# Shaping a nanobody against an anti-sigma factor antagonist

A threonine at the end of a helix, just ahead of a lysine in a short turn, marks a largely helical site on an anti-sigma factor antagonist from Clostridiaceae. This protein, possibly one domain of a longer chain, is the target, and the binder is a nanobody.

Target sequence: MIIETYIQEHIKIVKISGEVNFENYREFGEGLMRSIKGSHNILLDLEGLTYLNSMGLSCIVKAYAFVKKDKRDFKLCALKEPIKKLFTITKLDKMIALYETLEDARSAYKK

Starting nanobody: EVQLVESGGGLVQAGGSLRLSCVASGITIKNRIMAWYRQPPGNERDWVATIVDEFTFYADSVKGRFTVSRDNAKNTLYLQMNSLEPEDTATYYCWDNEDEIWGQGTLVTVSS

The two are predicted to dock like this:
Amino acid sequence: MIIETYIQEHIKIVKISGEVNFENYREFGEGLMRSIKGSHNILLDLEGLTYLNSMGLSCIVKAYAFVKKDKRDFKLCALKEPIKKLFTITKLDKMIALYETLEDARSAYKK
Amino acid sequence: EVQLVESGGGLVQAGGSLRLSCVASGITIKNRIMAWYRQPPGNERDWVATIVDEFTFYADSVKGRFTVSRDNAKNTLYLQMNSLEPEDTATYYCWDNEDEIWGQGTLVTVSS
């Protein structure tokens, strides 16, 4: 799996591609925690994320909790249906803002 | 075989407290995403609380009154319910995300 970051309109976009599984979830968690450092509001772009297990989901929740404790916003976008189902089944979609597209999430930040 | 067994339900007066337990076997609950749900009589199953590692999340209707926790040494998930209201009357279910396993449920009845 690959994590790429860039800043656009004062938002740090963290793009995640590939699979997060039992063999790489620690590397994913460490990389994600590094990527959310700083002062920017965070937008995770999950368009390229094809698989996520419960350990990977926990890594995302840890990142969310860190950013929220730091008084910053944390949003997700472009989840594929199997991954979106992980959030809806756990009801994490009621706590973490999910958007259909990158543009929808960016528009929510401009309020 | 993976099993979740809830216990600790019963009859309690409004304003009272109750602690539910969910004992797991066949899995280790440490680091798992687990949740409590409840089904009021004649209604659909509603989400109550989720625990992810050390982080906890609650439905608005129970926030500030209920606390989810786990004891990894006992392989047990807890739900501490305080300031109970008649609207909290339901069968409470423990749920494990990874195996998508439900417990059998434990009935909580809150009388006015």

Every structure and outcome here is a computer prediction of the interface, and none comes from an experiment. Residues are numbered sequentially along each chain, not by an antibody scheme. Each round makes one mutation in the reference, the best design so far. The first reference is the starting nanobody, which has no reliably predicted position on the target.

## Around the target's I89 and T90

Round 1: What does F to Y at position 57, in the nanobody's CDR2 loop, do?

Result: Computed binding goes up, and this design becomes the reference. The nanobody now takes a defined position, with Y57 hydrogen bonding to the backbone of the target's T90 and lying against T90, K91, L92 and M95. Tyrosine differs from phenylalanine only by a hydroxyl, so that group probably anchors the ring.

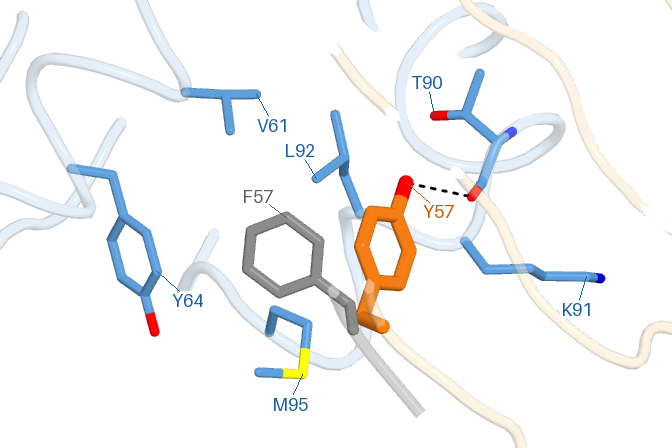
F to Y at position 57 near the target's T90, K91, L92 and M95, with the old side chain gray, the new one orange and target residues blue. These views use one predicted model apiece and draw its polar contacts as dashes; the description keeps to bonds found in a majority of the models.

Round 2: What follows from I to E at position 33, in CDR1?

Result: Predicted affinity is far lower, so I33 stays. The isoleucine rests on the target's S54, L57 and T90, whereas the glutamate variant cannot be placed with confidence. Burying a charge against this uncharged patch is probably costly.

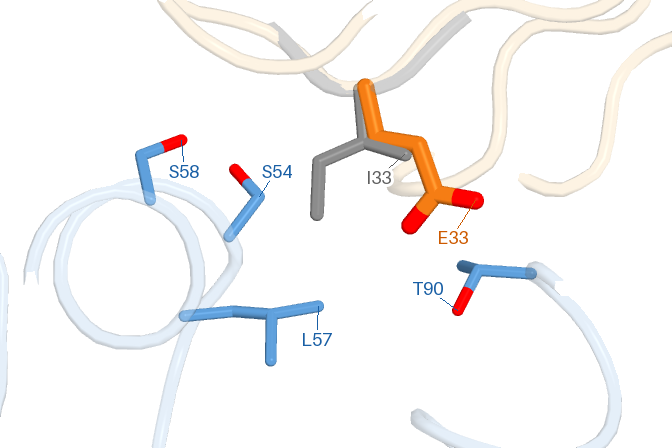
I to E at position 33, overlaid on the earlier pose beside the target's S54, L57 and T90.

Round 3: And I to Y at position 33?

Result: This is expected to hurt badly, and the reference is unchanged. The fit of I33 against the target's S54, L57 and T90 again gives way to an uncertain pose. Tyrosine carries no charge, but its long, flat ring may not fit a space that suits isoleucine.

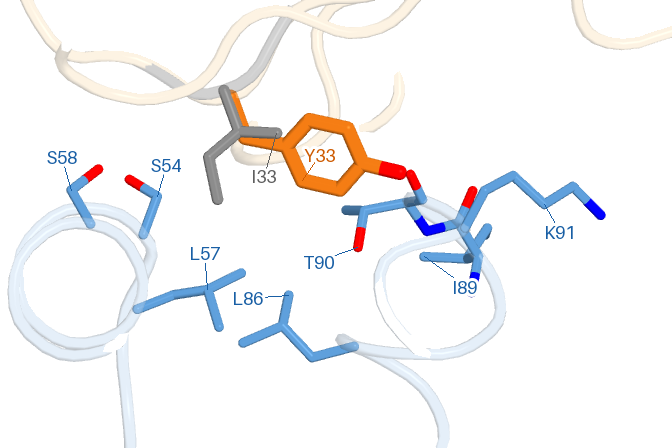
I to Y at position 33, overlaid on the earlier pose among the target's S54, L57, I89 and T90.

Round 4: How does W to E at position 95, in CDR3, fare?

Result: The predicted effect is strongly negative, and the tryptophan is kept. The nanobody's W95 lies against the target's I89, and with glutamate no dependable pose emerges. A broad ring can shield a hydrophobic side chain from water, which a small, charged group probably cannot do here.

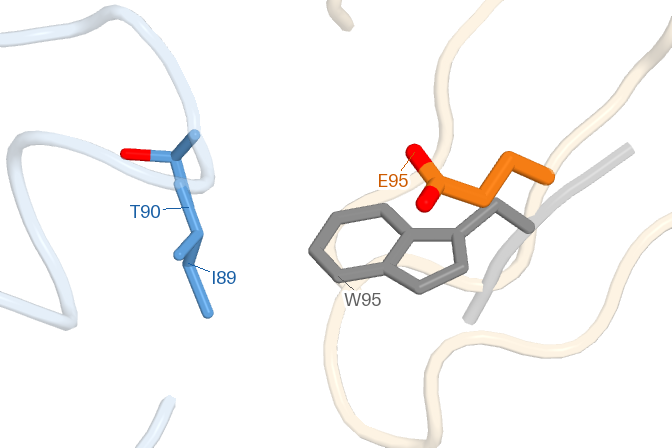
W to E at position 95, with the target's I89 and T90.

## CDR2 along the target's helices

Round 5: What comes of F to V at position 55, in CDR2?

Result: The mutation is predicted to be advantageous and joins Y57 in the reference. F55 touches the target's V61, Y64 and A65, while V55 keeps V61 and trades the others for the target's M95. A compact hydrophobic side chain may nestle better between V61 and M95, beside the surface that the nanobody's Y57 covers.

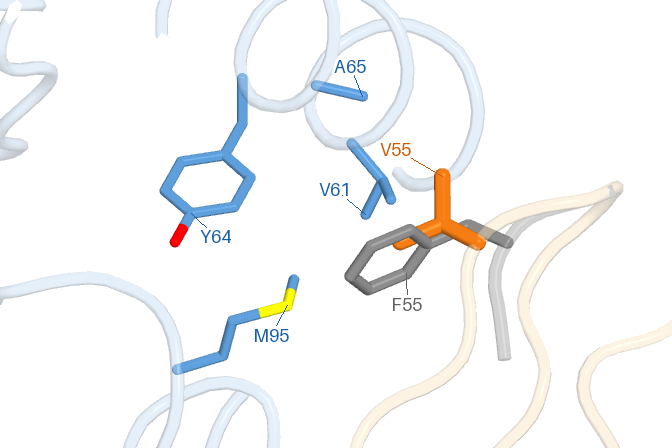
F to V at position 55, with the target's V61, Y64, A65 and M95.

Round 6: What about V to L at position 52, also in CDR2?

Result: Computed binding goes down sharply, so V52 remains. Both side chains meet the target's S58 and V61. The variant even gains a hydrogen bond from the nanobody's Y37 to the target's I89 backbone, along with packing of Y57 on the target's T90. These contacts do not explain the decline, though the longer leucine might crowd its surroundings.

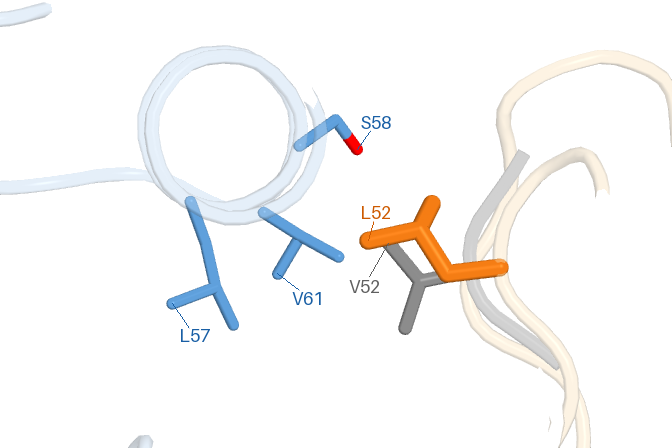
V to L at position 52, next to the target's L57, S58 and V61.

Round 7: What happens with Y to G at position 57?

Result: It is predicted to be very damaging, and Y57 is retained. Glycine only grazes the target's M95, giving up the hydrogen bond to T90 and the packing on K91 and L92. New contacts, from the nanobody's V55 to the target's Y64 and from its N97 to the target's T90, do not compensate. Taken with round 1, this suggests that the position needs the hydroxyl and a ring to carry it.

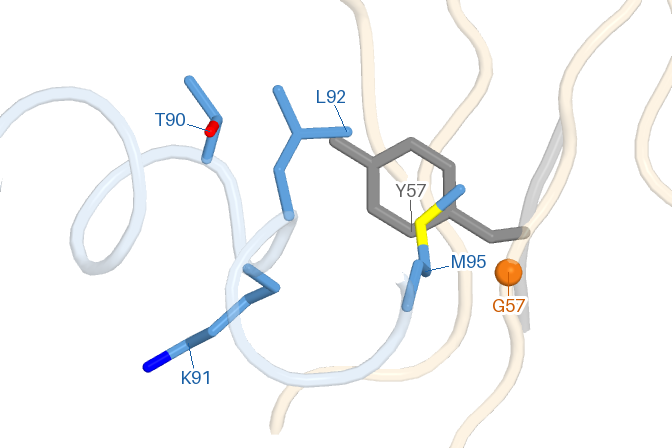
Y to G at position 57, with the target's T90, K91, L92 and M95.

## CDR3 and CDR1 near the target's S54 and S58

Round 8: What is the effect of N to F at position 97, in CDR3?

Result: Predicted affinity is much higher, and F97 is carried forward with V55 and Y57. The asparagine only brushes the target's I89 and T90. Phenylalanine settles against both and also reaches S54 and L86. The ring likely buries a mostly hydrophobic patch that the short, polar amide leaves exposed.

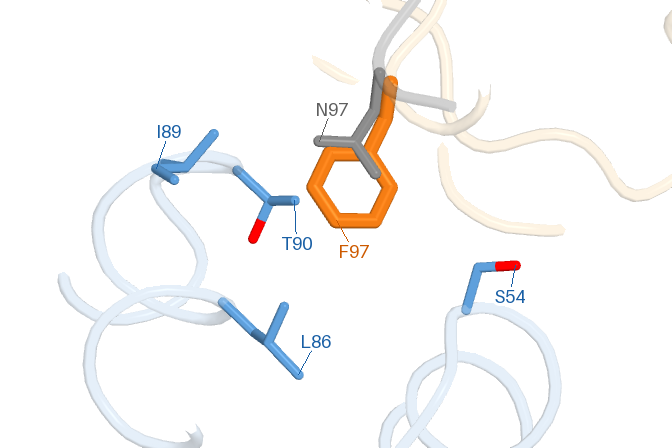
N to F at position 97, among the target's S54, L86, I89 and T90.

Round 9: How does N to S at position 31, in CDR1, turn out?

Result: It is predicted to be tolerated, with essentially no change, and the reference keeps N31. Either residue makes only glancing contact with the target's S58. Exchanging small polar side chains at the rim probably leaves the interface much as it was.

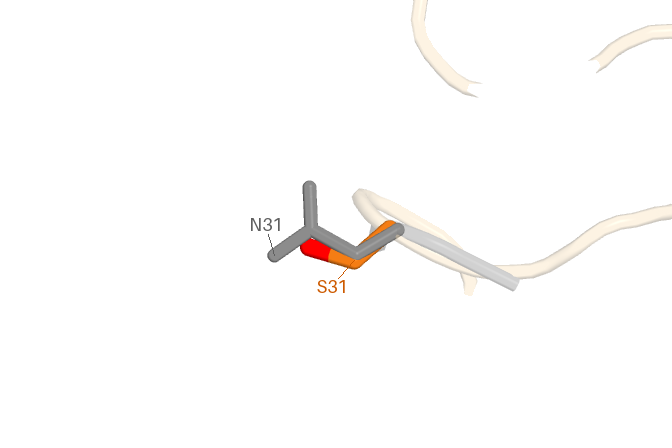
N to S at position 31, with no target residue near enough to be drawn.

## The target's T90 backbone and the helices around it

Round 10: What does T to V at position 50, in CDR2, bring?

Result: The predicted effect is heavily negative, so T50 stays. The threonine hydrogen bonds to the backbone of the target's T90, and with valine the pose becomes unreliable. Valine has nearly the same shape but a methyl in place of the hydroxyl, which points to the hydrogen bond as the important loss.

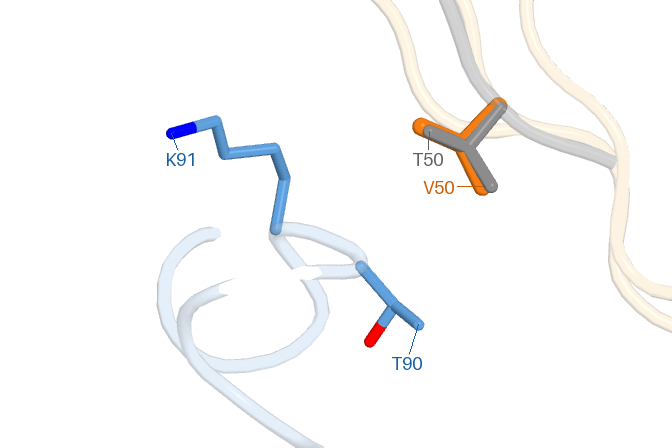
T to V at position 50, overlaid on the earlier pose by the target's T90 and K91.

Round 11: What about I to T at position 33?

Result: Computed binding goes down steeply, and the mutation is dropped. In the current reference I33 sits on the target's L57 and T90, while the threonine variant finds no convincing placement. Threonine branches like isoleucine but is shorter and polar. Together with glutamate and tyrosine, it suggests that this spot selects for both size and hydrophobicity.

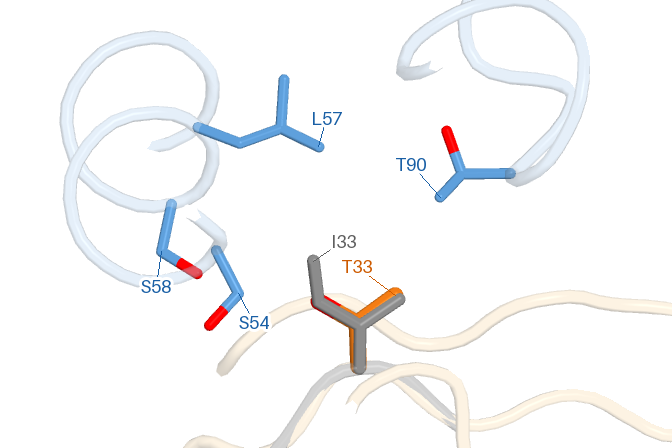
I to T at position 33, overlaid on the earlier pose near the target's S54, L57 and T90.

Round 12: Where does T to P at position 50 lead?

Result: It is expected to hurt, and the reference stands. Proline cannot donate the hydrogen bond to the target's T90 backbone and only skims T90 and K91, while the nanobody's I33 picks up the target's S54. The missing bond is the likely cost, but the contacts do not explain why proline does less harm than valine.

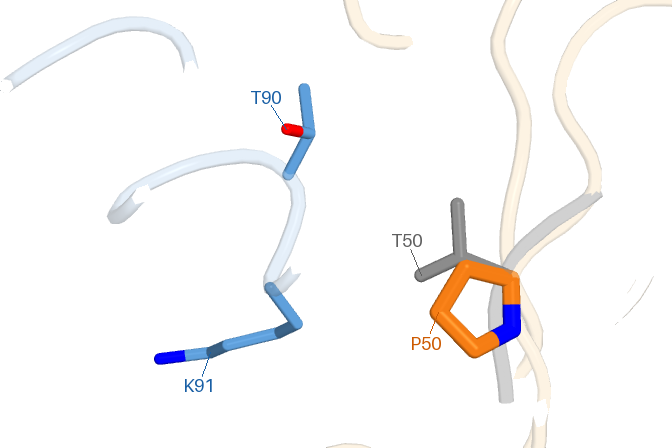
T to P at position 50, beside the target's T90 and K91.

Round 13: What follows from W to K at position 95?

Result: Predicted affinity is much lower, and W95 is kept. Lysine holds no consistent contact with the target where tryptophan covers I89, and the nanobody's F97 loses touch with the target's S54. Since both charges fare poorly, the absent ring is a likelier cause than the sign of the charge.

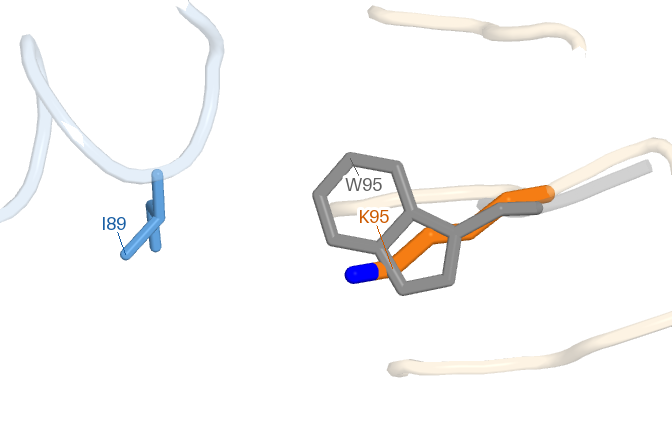
W to K at position 95, with the target's I89.

Round 14: How does V to S at position 55 play out?

Result: It is predicted to be highly damaging, so V55 remains. Serine leaves the target's V61 and M95 and just reaches K69 as the nanobody shifts. The nanobody's I33 slides from the target's L57 and T90 to S58 and V61, and T50 loses its hydrogen bond to T90. The backbone of the nanobody's N31 gains one to the target's K62, which is not enough. Valine's advantage over phenylalanine therefore seems to depend on being hydrophobic as well as small.

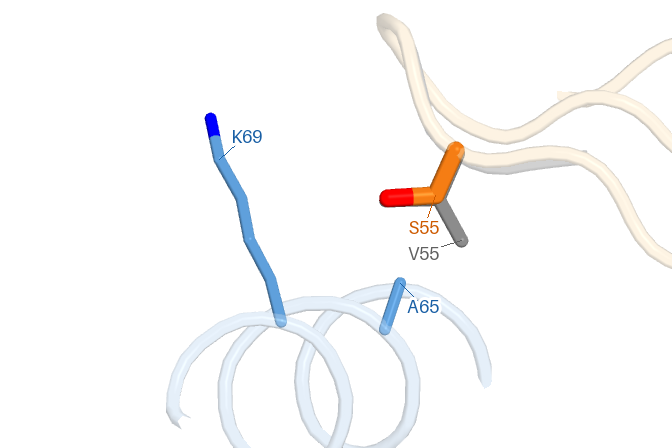
V to S at position 55 near the target's A65 and K69, with the old binder overlaid on the new pose.

Round 15: What comes of T to Q at position 50?

Result: Computed binding goes down a long way, and T50 is retained. Its link to the target's T90 backbone is replaced by a pose too uncertain to interpret. Glutamine can donate hydrogen bonds, but its longer side chain probably puts the donor in an unsuitable place.

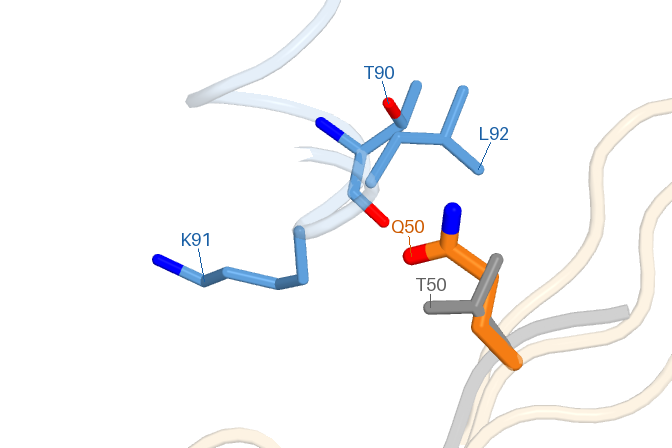
T to Q at position 50, overlaid on the earlier pose by the target's T90, K91 and L92.

Round 16: What does W to V at position 95 do?

Result: The predicted effect is strongly negative, and the reference is unchanged. Valine loses the tryptophan's hold on the target's I89, and the nanobody's F97 again parts from the target's S54. Elsewhere the nanobody's D53 packs and forms a salt bridge with the target's K62, and its E98 hydrogen bonds to S54, without offsetting the loss. Hydrophobicity alone seems insufficient, as valine presumably lacks the ring's reach.

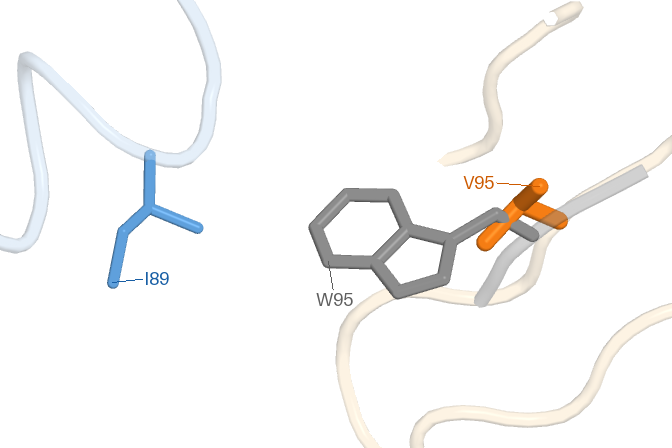
W to V at position 95, beside the target's I89.

## What this target wants

The best design is the one from round 8, combining F to Y at position 57, F to V at position 55 and N to F at position 97. Its interface is confidently modelled, and its predicted binding is far better than that of the start.

Final nanobody: EVQLVESGGGLVQAGGSLRLSCVASGITIKNRIMAWYRQPPGNERDWVATIVDEVTYYADSVKGRFTVSRDNAKNTLYLQMNSLEPEDTATYYCWDFEDEIWGQGTLVTVSS

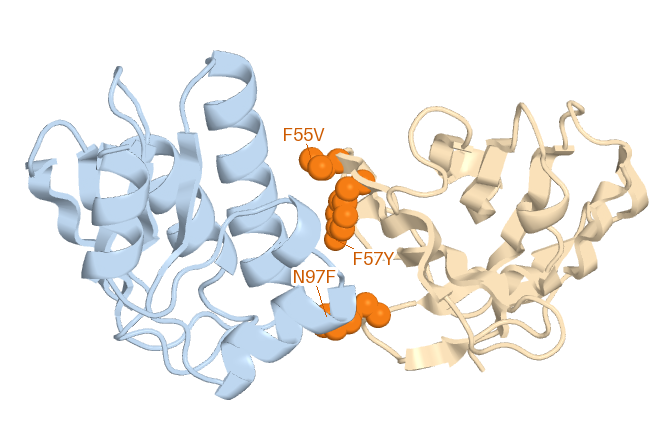
The whole final complex, with the target pale blue, the binder pale orange and the side chains that differ from the start as orange spheres.

The predictions favor a binder that offers hydroxyls to the backbone of the target's T90, from a short threonine at position 50 and a tyrosine at 57 whose ring also covers K91, L92 and M95. They favor aromatic side chains over the target's I89: tryptophan at 95, and phenylalanine at 97 extending to S54, L86 and T90.

Elsewhere they favor compact, branched hydrophobic residues: isoleucine at 33 against the target's L57 and T90, valine at 52 against S58 and V61, and valine at 55 between V61 and M95. The nanobody's framework W47 rests on the target's K91 and K94 but is never varied, and position 31 accepts either asparagine or serine.

The predictions argue against charge at 33 or 95, small polar residues at 33 or 55, extra bulk at 33, 52 or 55, replacing T50, and removing the rings at 57 or 95. In these models, new hydrogen bonds or a salt bridge elsewhere do not make up for disturbing this core.